# A nanobody against GrpE: design review

## The starting interface

The starting design was a 118-residue nanobody (VHH) directed at GrpE from Gammaproteobacteria.

Starting design: EVQLVESGGGLVQPGGSLTLSCAASGFTFSNYFMAWYRQAPGKKRELVAGVLYDGYTKYMDSVKGRFTISRDNAKNSVYLQMNSLRAEDTAVYYCAANYPERPDEPYWGQGTLVTVSS

Target: MSNQTNKAQDNQVEEIVEGELLNENATEATDEASLMDELTQANFRVEELEKALQEAEAKVDAQKDSVIRAAAEVDNIRRRSAMDVEKAHKFALEKFINELLPVLDNMERALQGTDAEAEATKAIYEGVELTAKSFMSTVEKFGLVQVDPQGDTFNPELHQAIGMQPSADFPANTVMMVMQKGYTLNERLLRPAMVMVSQG

Residues are numbered sequentially along each chain, not by an antibody scheme. All structures, and all verdicts on whether a change helped binding, were computed rather than measured.

The nanobody sat across a methionine-rich stretch of target strands. Its CDR1 residue F33 lay against target I162, M179 and M196, while CDR3 gathered around target I162 through N98, P100 and P103. CDR2 covered target M179 and reached a neighbouring helix, where binder D54 formed a salt bridge with target R109. From the framework, L47 and M60 met target M177, and Y37 met target Q165.

Each step was made on the running best, initially this design, and compared with it. Only improvements were carried forward.

## CDR2 and CDR3 across the site

Step 1 combined Y56G and D104E, and the variant's predicted grip on the target neither tightened nor loosened. Y56 had rested on target R109 and M179 and hydrogen-bonded to target Q112, whereas glycine only grazed R109. Meanwhile E104 settled against target M164, which D104 had hardly reached, and binder D54 gained a hydrogen bond to target Q180. Gains may have offset losses, and neither change was kept.

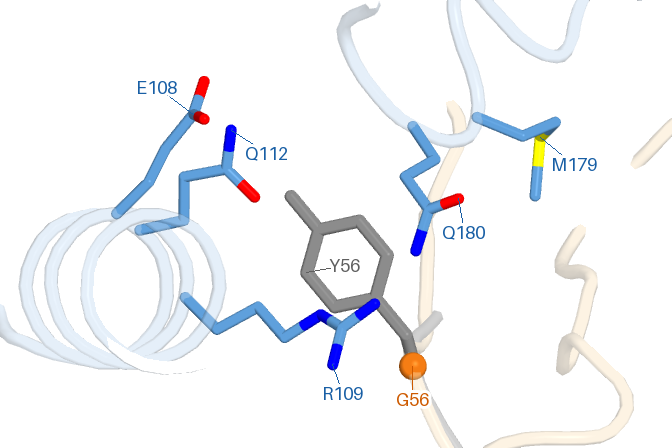
Y56G, with the old side chain in gray, the new in orange, and target residues including R109, Q112 and M179 in blue. The close-ups each come from a single predicted structure, whose polar contacts are dashed; only those that persist from model to model count as bonds in the text.

Step 2 made P103V, and the variant's affinity was estimated to be lower than that of the running best. Proline had fitted against target A161, I162 and G163; with valine, the binder could not be placed reliably. Both residues are nonpolar, so the shape of the ring or its restraint on the backbone probably mattered.

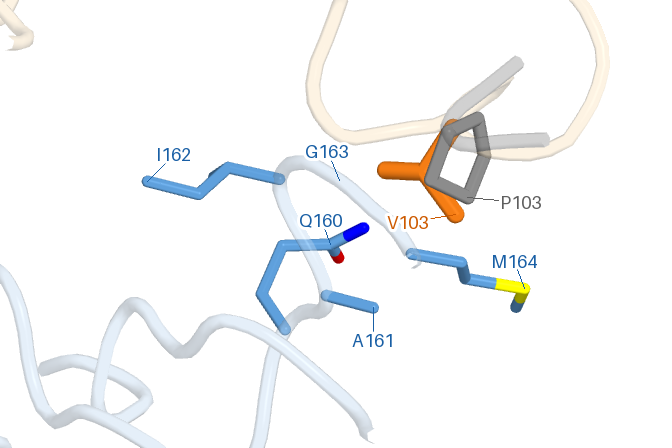
P103V beside target A161, I162, G163 and M164.

Step 3 paired G50Y with N98G, and the computed affinity they conferred trailed that of the running best. G50 had just brushed target M179, and N98 had leaned on target I162. No dependable pose emerged. Tyrosine may have crowded the interface, or glycine may have slackened CDR3, but the effects were not separated.

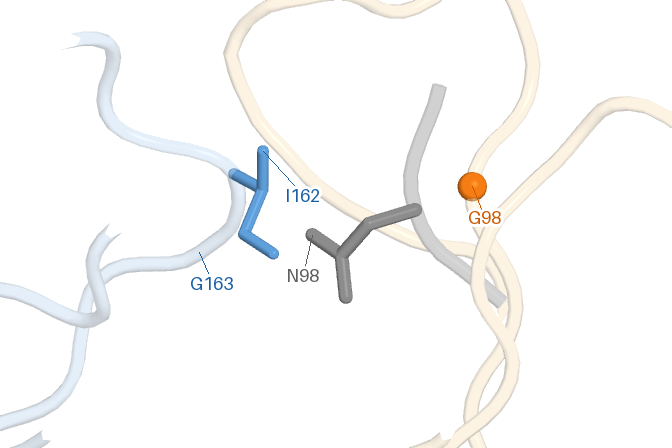
N98G near target I162 and G163, with the variant laid onto the earlier design's pose.

Carrying Y56F and E105I in step 4, the nanobody was predicted to be a weaker binder than the running best. Its placement was uncertain. Phenylalanine lacks the hydroxyl needed for the hydrogen bond to target Q112, but step 1 had given up that bond at no net cost. Binder E105 had no stable contact with the target, so the contacts left the decline unexplained.

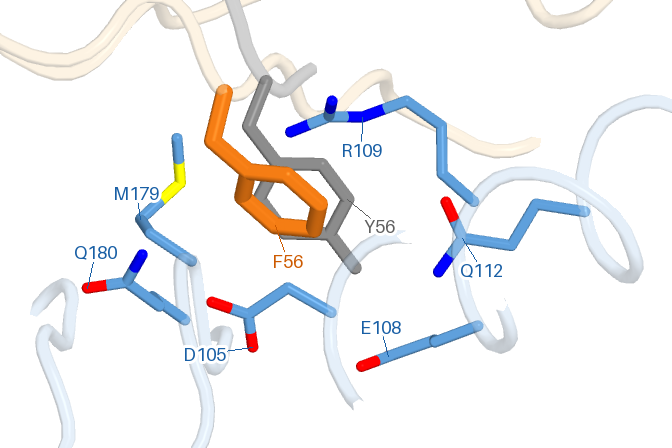
Y56F among target E108, R109, Q112 and M179.

Step 5 introduced Y56I and K58R, and the modelled grip tightened. K58 had lain along target M177, V178 and M179. Arginine preserved that packing and added a salt bridge with target E108 and hydrogen bonds to the backbone of target V178 and M179, as suits its broad, donor-rich tip. I56 only skimmed target R109 and M179, while backbone hydrogen bonds appeared between binder D54 and target R109, and binder T57 and target Q112. Arginine looked the likelier contributor, though it was never tested alone. Both changes entered the running best.

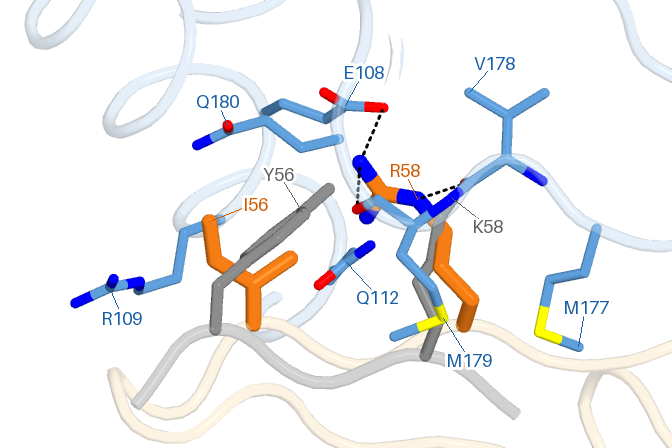
K58R and Y56I with target E108, R109, Q112, M177, V178 and M179.

## The hydrophobic patch around target I162 and M179

Step 6 made F33R and P106D, and affinity was estimated to be far lower than that of the running best. F33 had covered target I162, M179 and M196, whereas P106 had scarcely met target Q165. The variant had no trustworthy pose. Placing a charge on that greasy patch was a plausible cause, although losing the proline may also have disturbed CDR3.

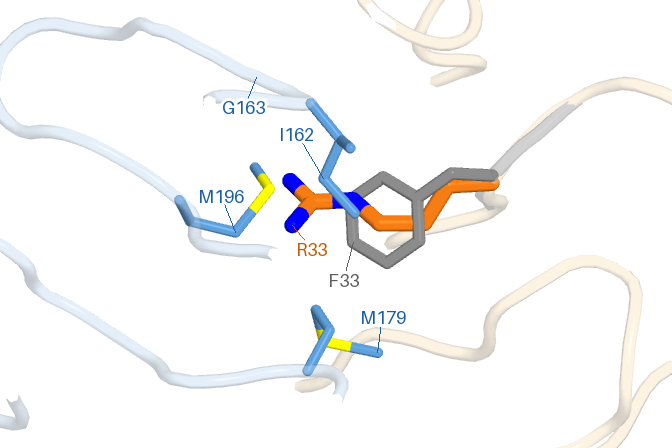
F33R near target I162, M179 and M196, with the variant laid onto the earlier design's pose.

In step 7, the predicted affinity conferred by P100Y fell short of that of the running best. Proline and tyrosine both lay against target I162, so the larger ring found no new partner. The contacts did not account for the loss; proline may have helped to shape the loop.

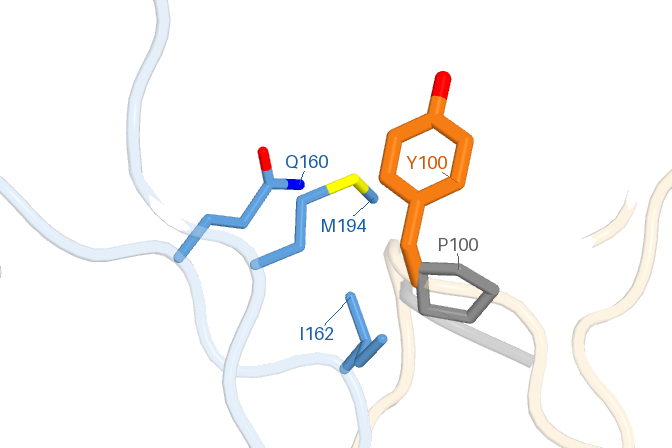
P100Y beside target Q160, I162 and M194.

With V51F and P103Q in step 8, the nanobody was expected to bind far more weakly than the running best. V51 had been marginal to target M179, but P103 by now lay along target A161 through M164 and shared a backbone-to-backbone hydrogen bond with M164. The variant could not be positioned with confidence. In light of step 2, losing the proline probably contributed.

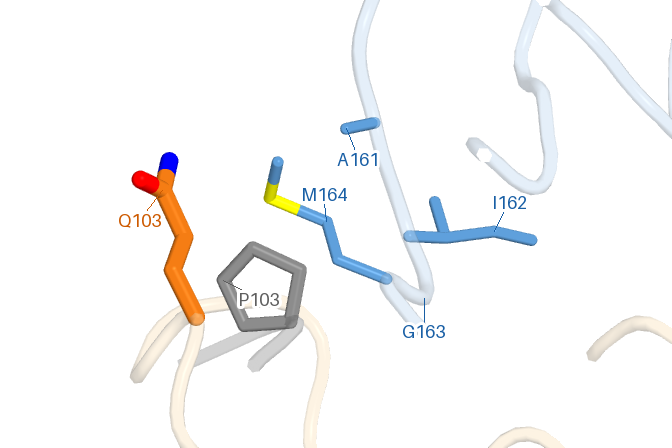
P103Q near target A161 through M164, with the variant laid onto the earlier design's pose.

Step 9 joined F33R with L52P, and the computed grip loosened greatly. F33 had sat on the hydrophobic patch and L52 on target M179, and no convincing pose was found without them. Proline could have distorted CDR2, but both variants containing F33R fared very poorly, which cast suspicion on the arginine without isolating it.

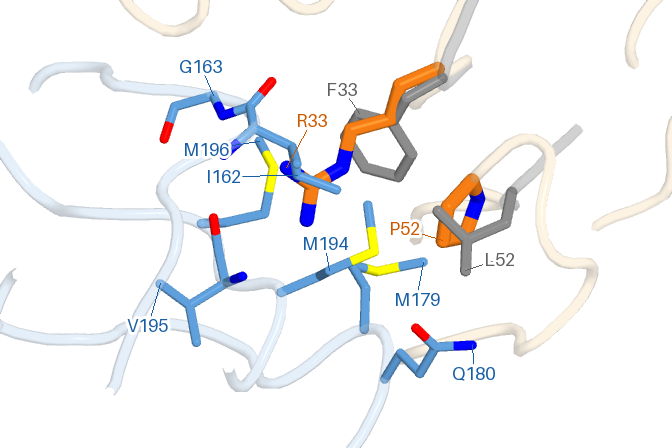
F33R and L52P near target I162, M179 and M196, with the variant laid onto the earlier design's pose.

## CDR2 between the target helix and strands

Step 10 made T57P, and the variant's affinity was estimated to be higher than that of the running best. Threonine had hydrogen-bonded to target Q112, which proline only brushed in this model. Binder I56 now rested on target R109, while binder L47 lost contact with target M176. Proline may have stiffened CDR2 in a shape suited to the helix, outweighing the lost bonding. The change was carried forward.

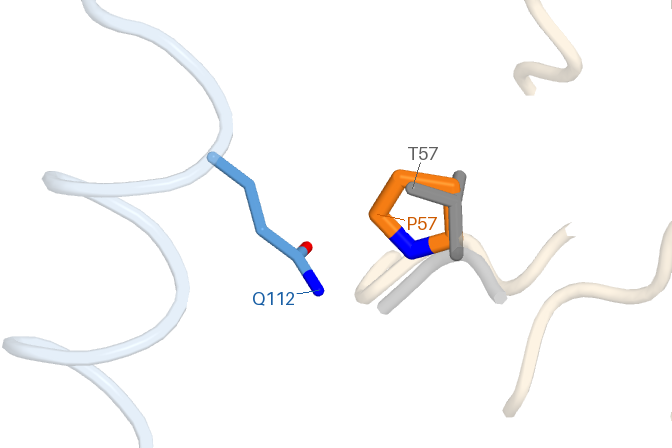
T57P beside target Q112.

In step 11, the modelled affinity conferred by L52I and D104E exceeded that of the running best. Each position kept its partners: target M179 and Q180 for I52, and target M164 for E104. Nearby, binder G55 gained a backbone hydrogen bond to target R109 and binder I56 reached target E108, although binder D54 lost its salt bridge with R109. The differently branched isoleucine may have reseated CDR2, but neither change could be credited alone. Both were kept.

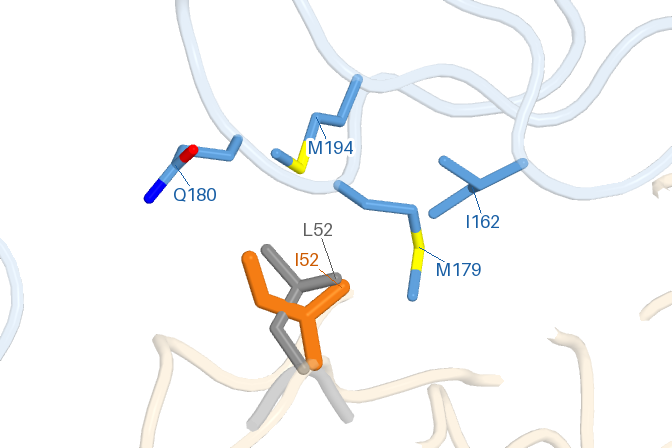
L52I with target I162, M179, Q180 and M194.

## The CDR loops and the rim of the site

Carrying N98D in step 12, the nanobody was predicted to be a weaker binder than the running best. Both side chains lay against target I162. They are nearly the same size, so the likely penalty was the cost of holding a negative charge beside a hydrophobic residue.

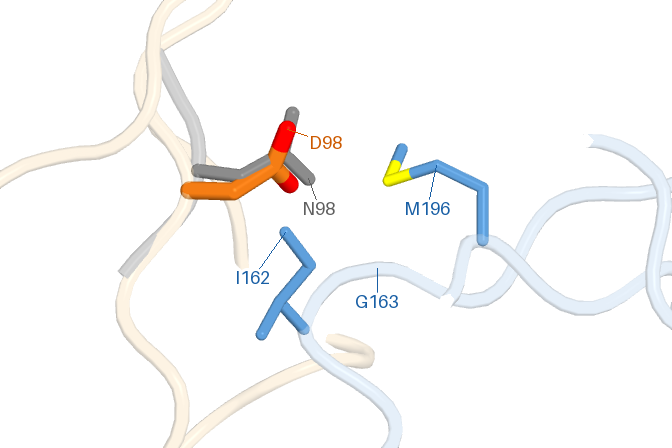
N98D near target I162, G163 and M196.

Step 13 combined I56L and E105I, and the predicted grip loosened. Leucine stayed on target E108 and R109 but lost isoleucine's contact with target Q112. Binder position 105 had no lasting contact before or after. A poorer fit to the helix was possible, as was an indirect cost of E105I, which had also been part of step 4.

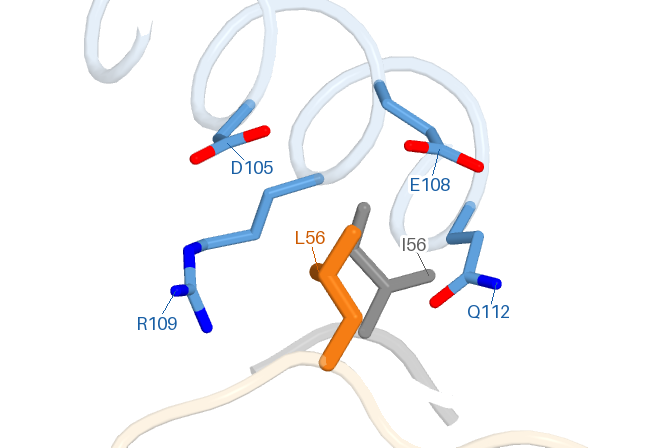
I56L against target D105, E108, R109 and Q112.

Step 14 made Y99L, and affinity was estimated to be below that of the running best. Neither residue held a steady contact with the target, yet the interface shifted. Binder Y37 left target Q165 and binder M60 left target F170, while new contacts included binder I52 with target M194. The tyrosine may therefore have supported the binding surface from within the nanobody.

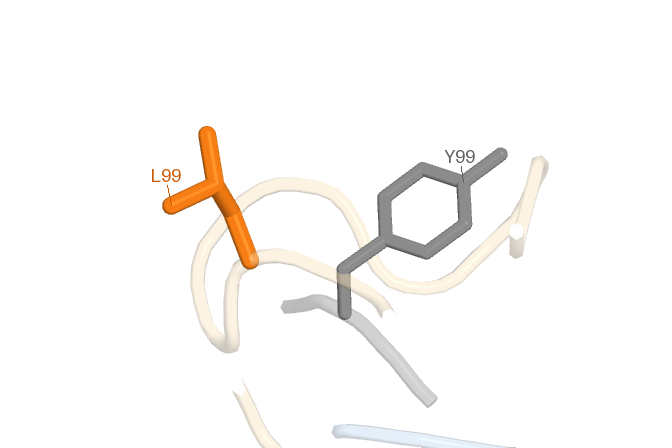
Y99L, with no target residue close enough to be drawn.

In step 15, the computed affinity conferred by F33Y and I52V roughly equalled that of the running best. F33 had by then rested only on target I162, and tyrosine extended to target M179 and M194 as well. Valine kept target M179 but lost Q180, and the helix contacts gained in step 11 disappeared. The changes may have cancelled each other, and neither was adopted.

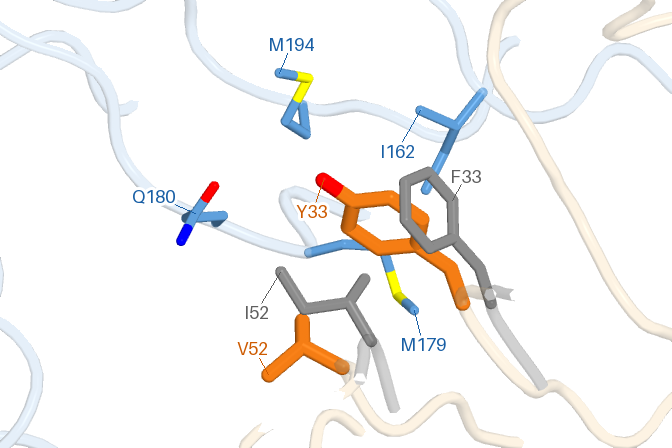
F33Y and I52V with target I162, M179, Q180 and M194.

With P103Y in step 16, the nanobody was expected to be a far weaker binder than the running best. Tyrosine still touched target I162, G163 and M164, but lost target A161 and the backbone-to-backbone hydrogen bond with M164. Framework contacts also rearranged. As with valine and glutamine, the likely lesson was that proline held the loop in a shape matching this strand.

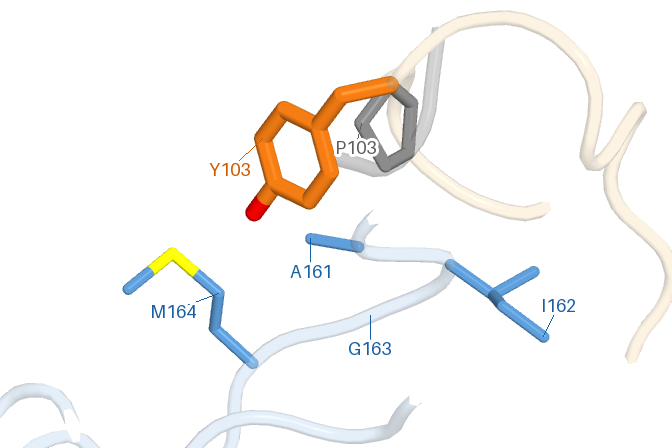
P103Y beside target A161 through M164, with the old binder laid onto the new pose.

Step 17 paired V51F with E104W, and the modelled grip slackened. Phenylalanine made no more of target M179 than valine had, and tryptophan gave up glutamate's contact with target M164 without finding another. The backbone hydrogen bond between binder G55 and target R109 also went. Either bulky residue may have displaced its neighbours.

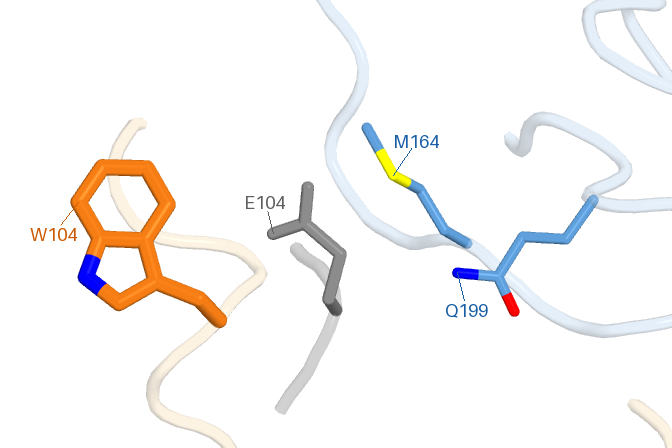
E104W near target M164 and Q199.

Step 18 made I52V and P57W, and affinity was estimated to be far lower than that of the running best. Valine lost target Q180 and only grazed target I162 and M179. P57, which in the running best had a backbone hydrogen bond to target Q112, gave way to a tryptophan lying on target R109, and binder I56 came off target E108 and R109. Since I52V had been tolerated alongside F33Y, disruption of CDR2 by tryptophan seemed the likelier cause.

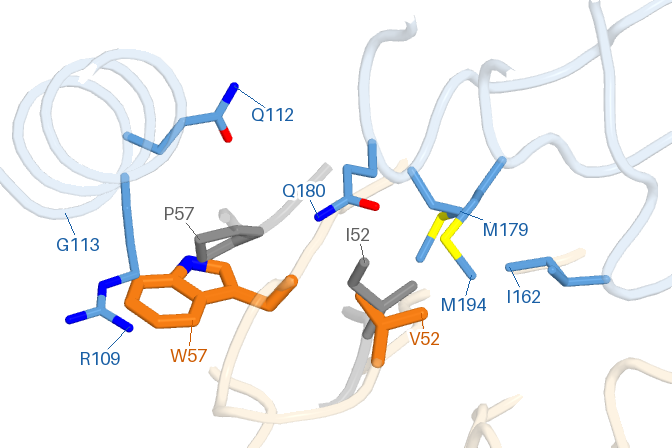
I52V and P57W with target R109, Q112, I162, M179 and Q180.

## The whole interface

The best design overall came from step 11 and carried L52I, Y56I, T57P, K58R and D104E. It was predicted to bind far better than the start, with moderate confidence in the modelled interface.

Final design: EVQLVESGGGLVQPGGSLTLSCAASGFTFSNYFMAWYRQAPGKKRELVAGVIYDGIPRYMDSVKGRFTISRDNAKNSVYLQMNSLRAEDTAVYYCAANYPERPEEPYWGQGTLVTVSS

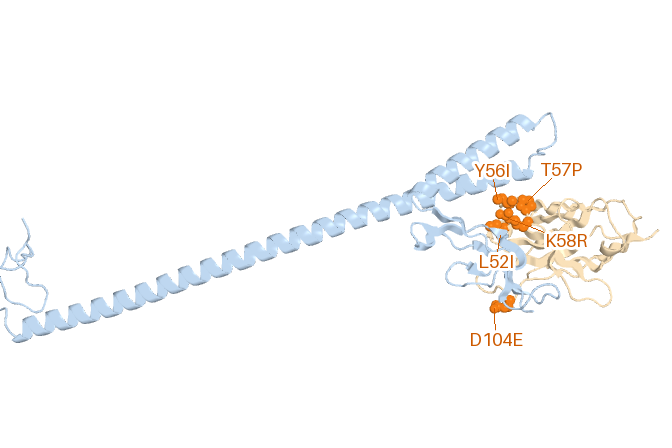
The final complex, with the target in pale blue, the binder in pale orange and side chains that differ from the start as orange spheres.

The predictions favored a binder that covered the target's hydrophobic surface and tied CDR2 to the adjacent helix. Target I162, M177, M179 and M196 were served by an aromatic residue at binder position 33 and nonpolar side chains at 47, 52 and 60. Toward the helix, the preferred combination was isoleucine at 56, proline at 57 and arginine at 58, the last linking target E108 to the backbone of target V178. In CDR3, the clearest preference was for proline at 103, along with neutral asparagine at 98, tyrosine at 99 and proline at 100; glutamate at 104 was accommodated against target M164.

The predictions disfavored charge beside target I162 and every replacement tried for binder P103. Variants with large aromatics at binder positions 50, 51, 57 or 104, proline at 52 or isoleucine at 105 also lost ground, although each carried a second change. Overall, the models favored compact side chains and restrained loops over added bulk.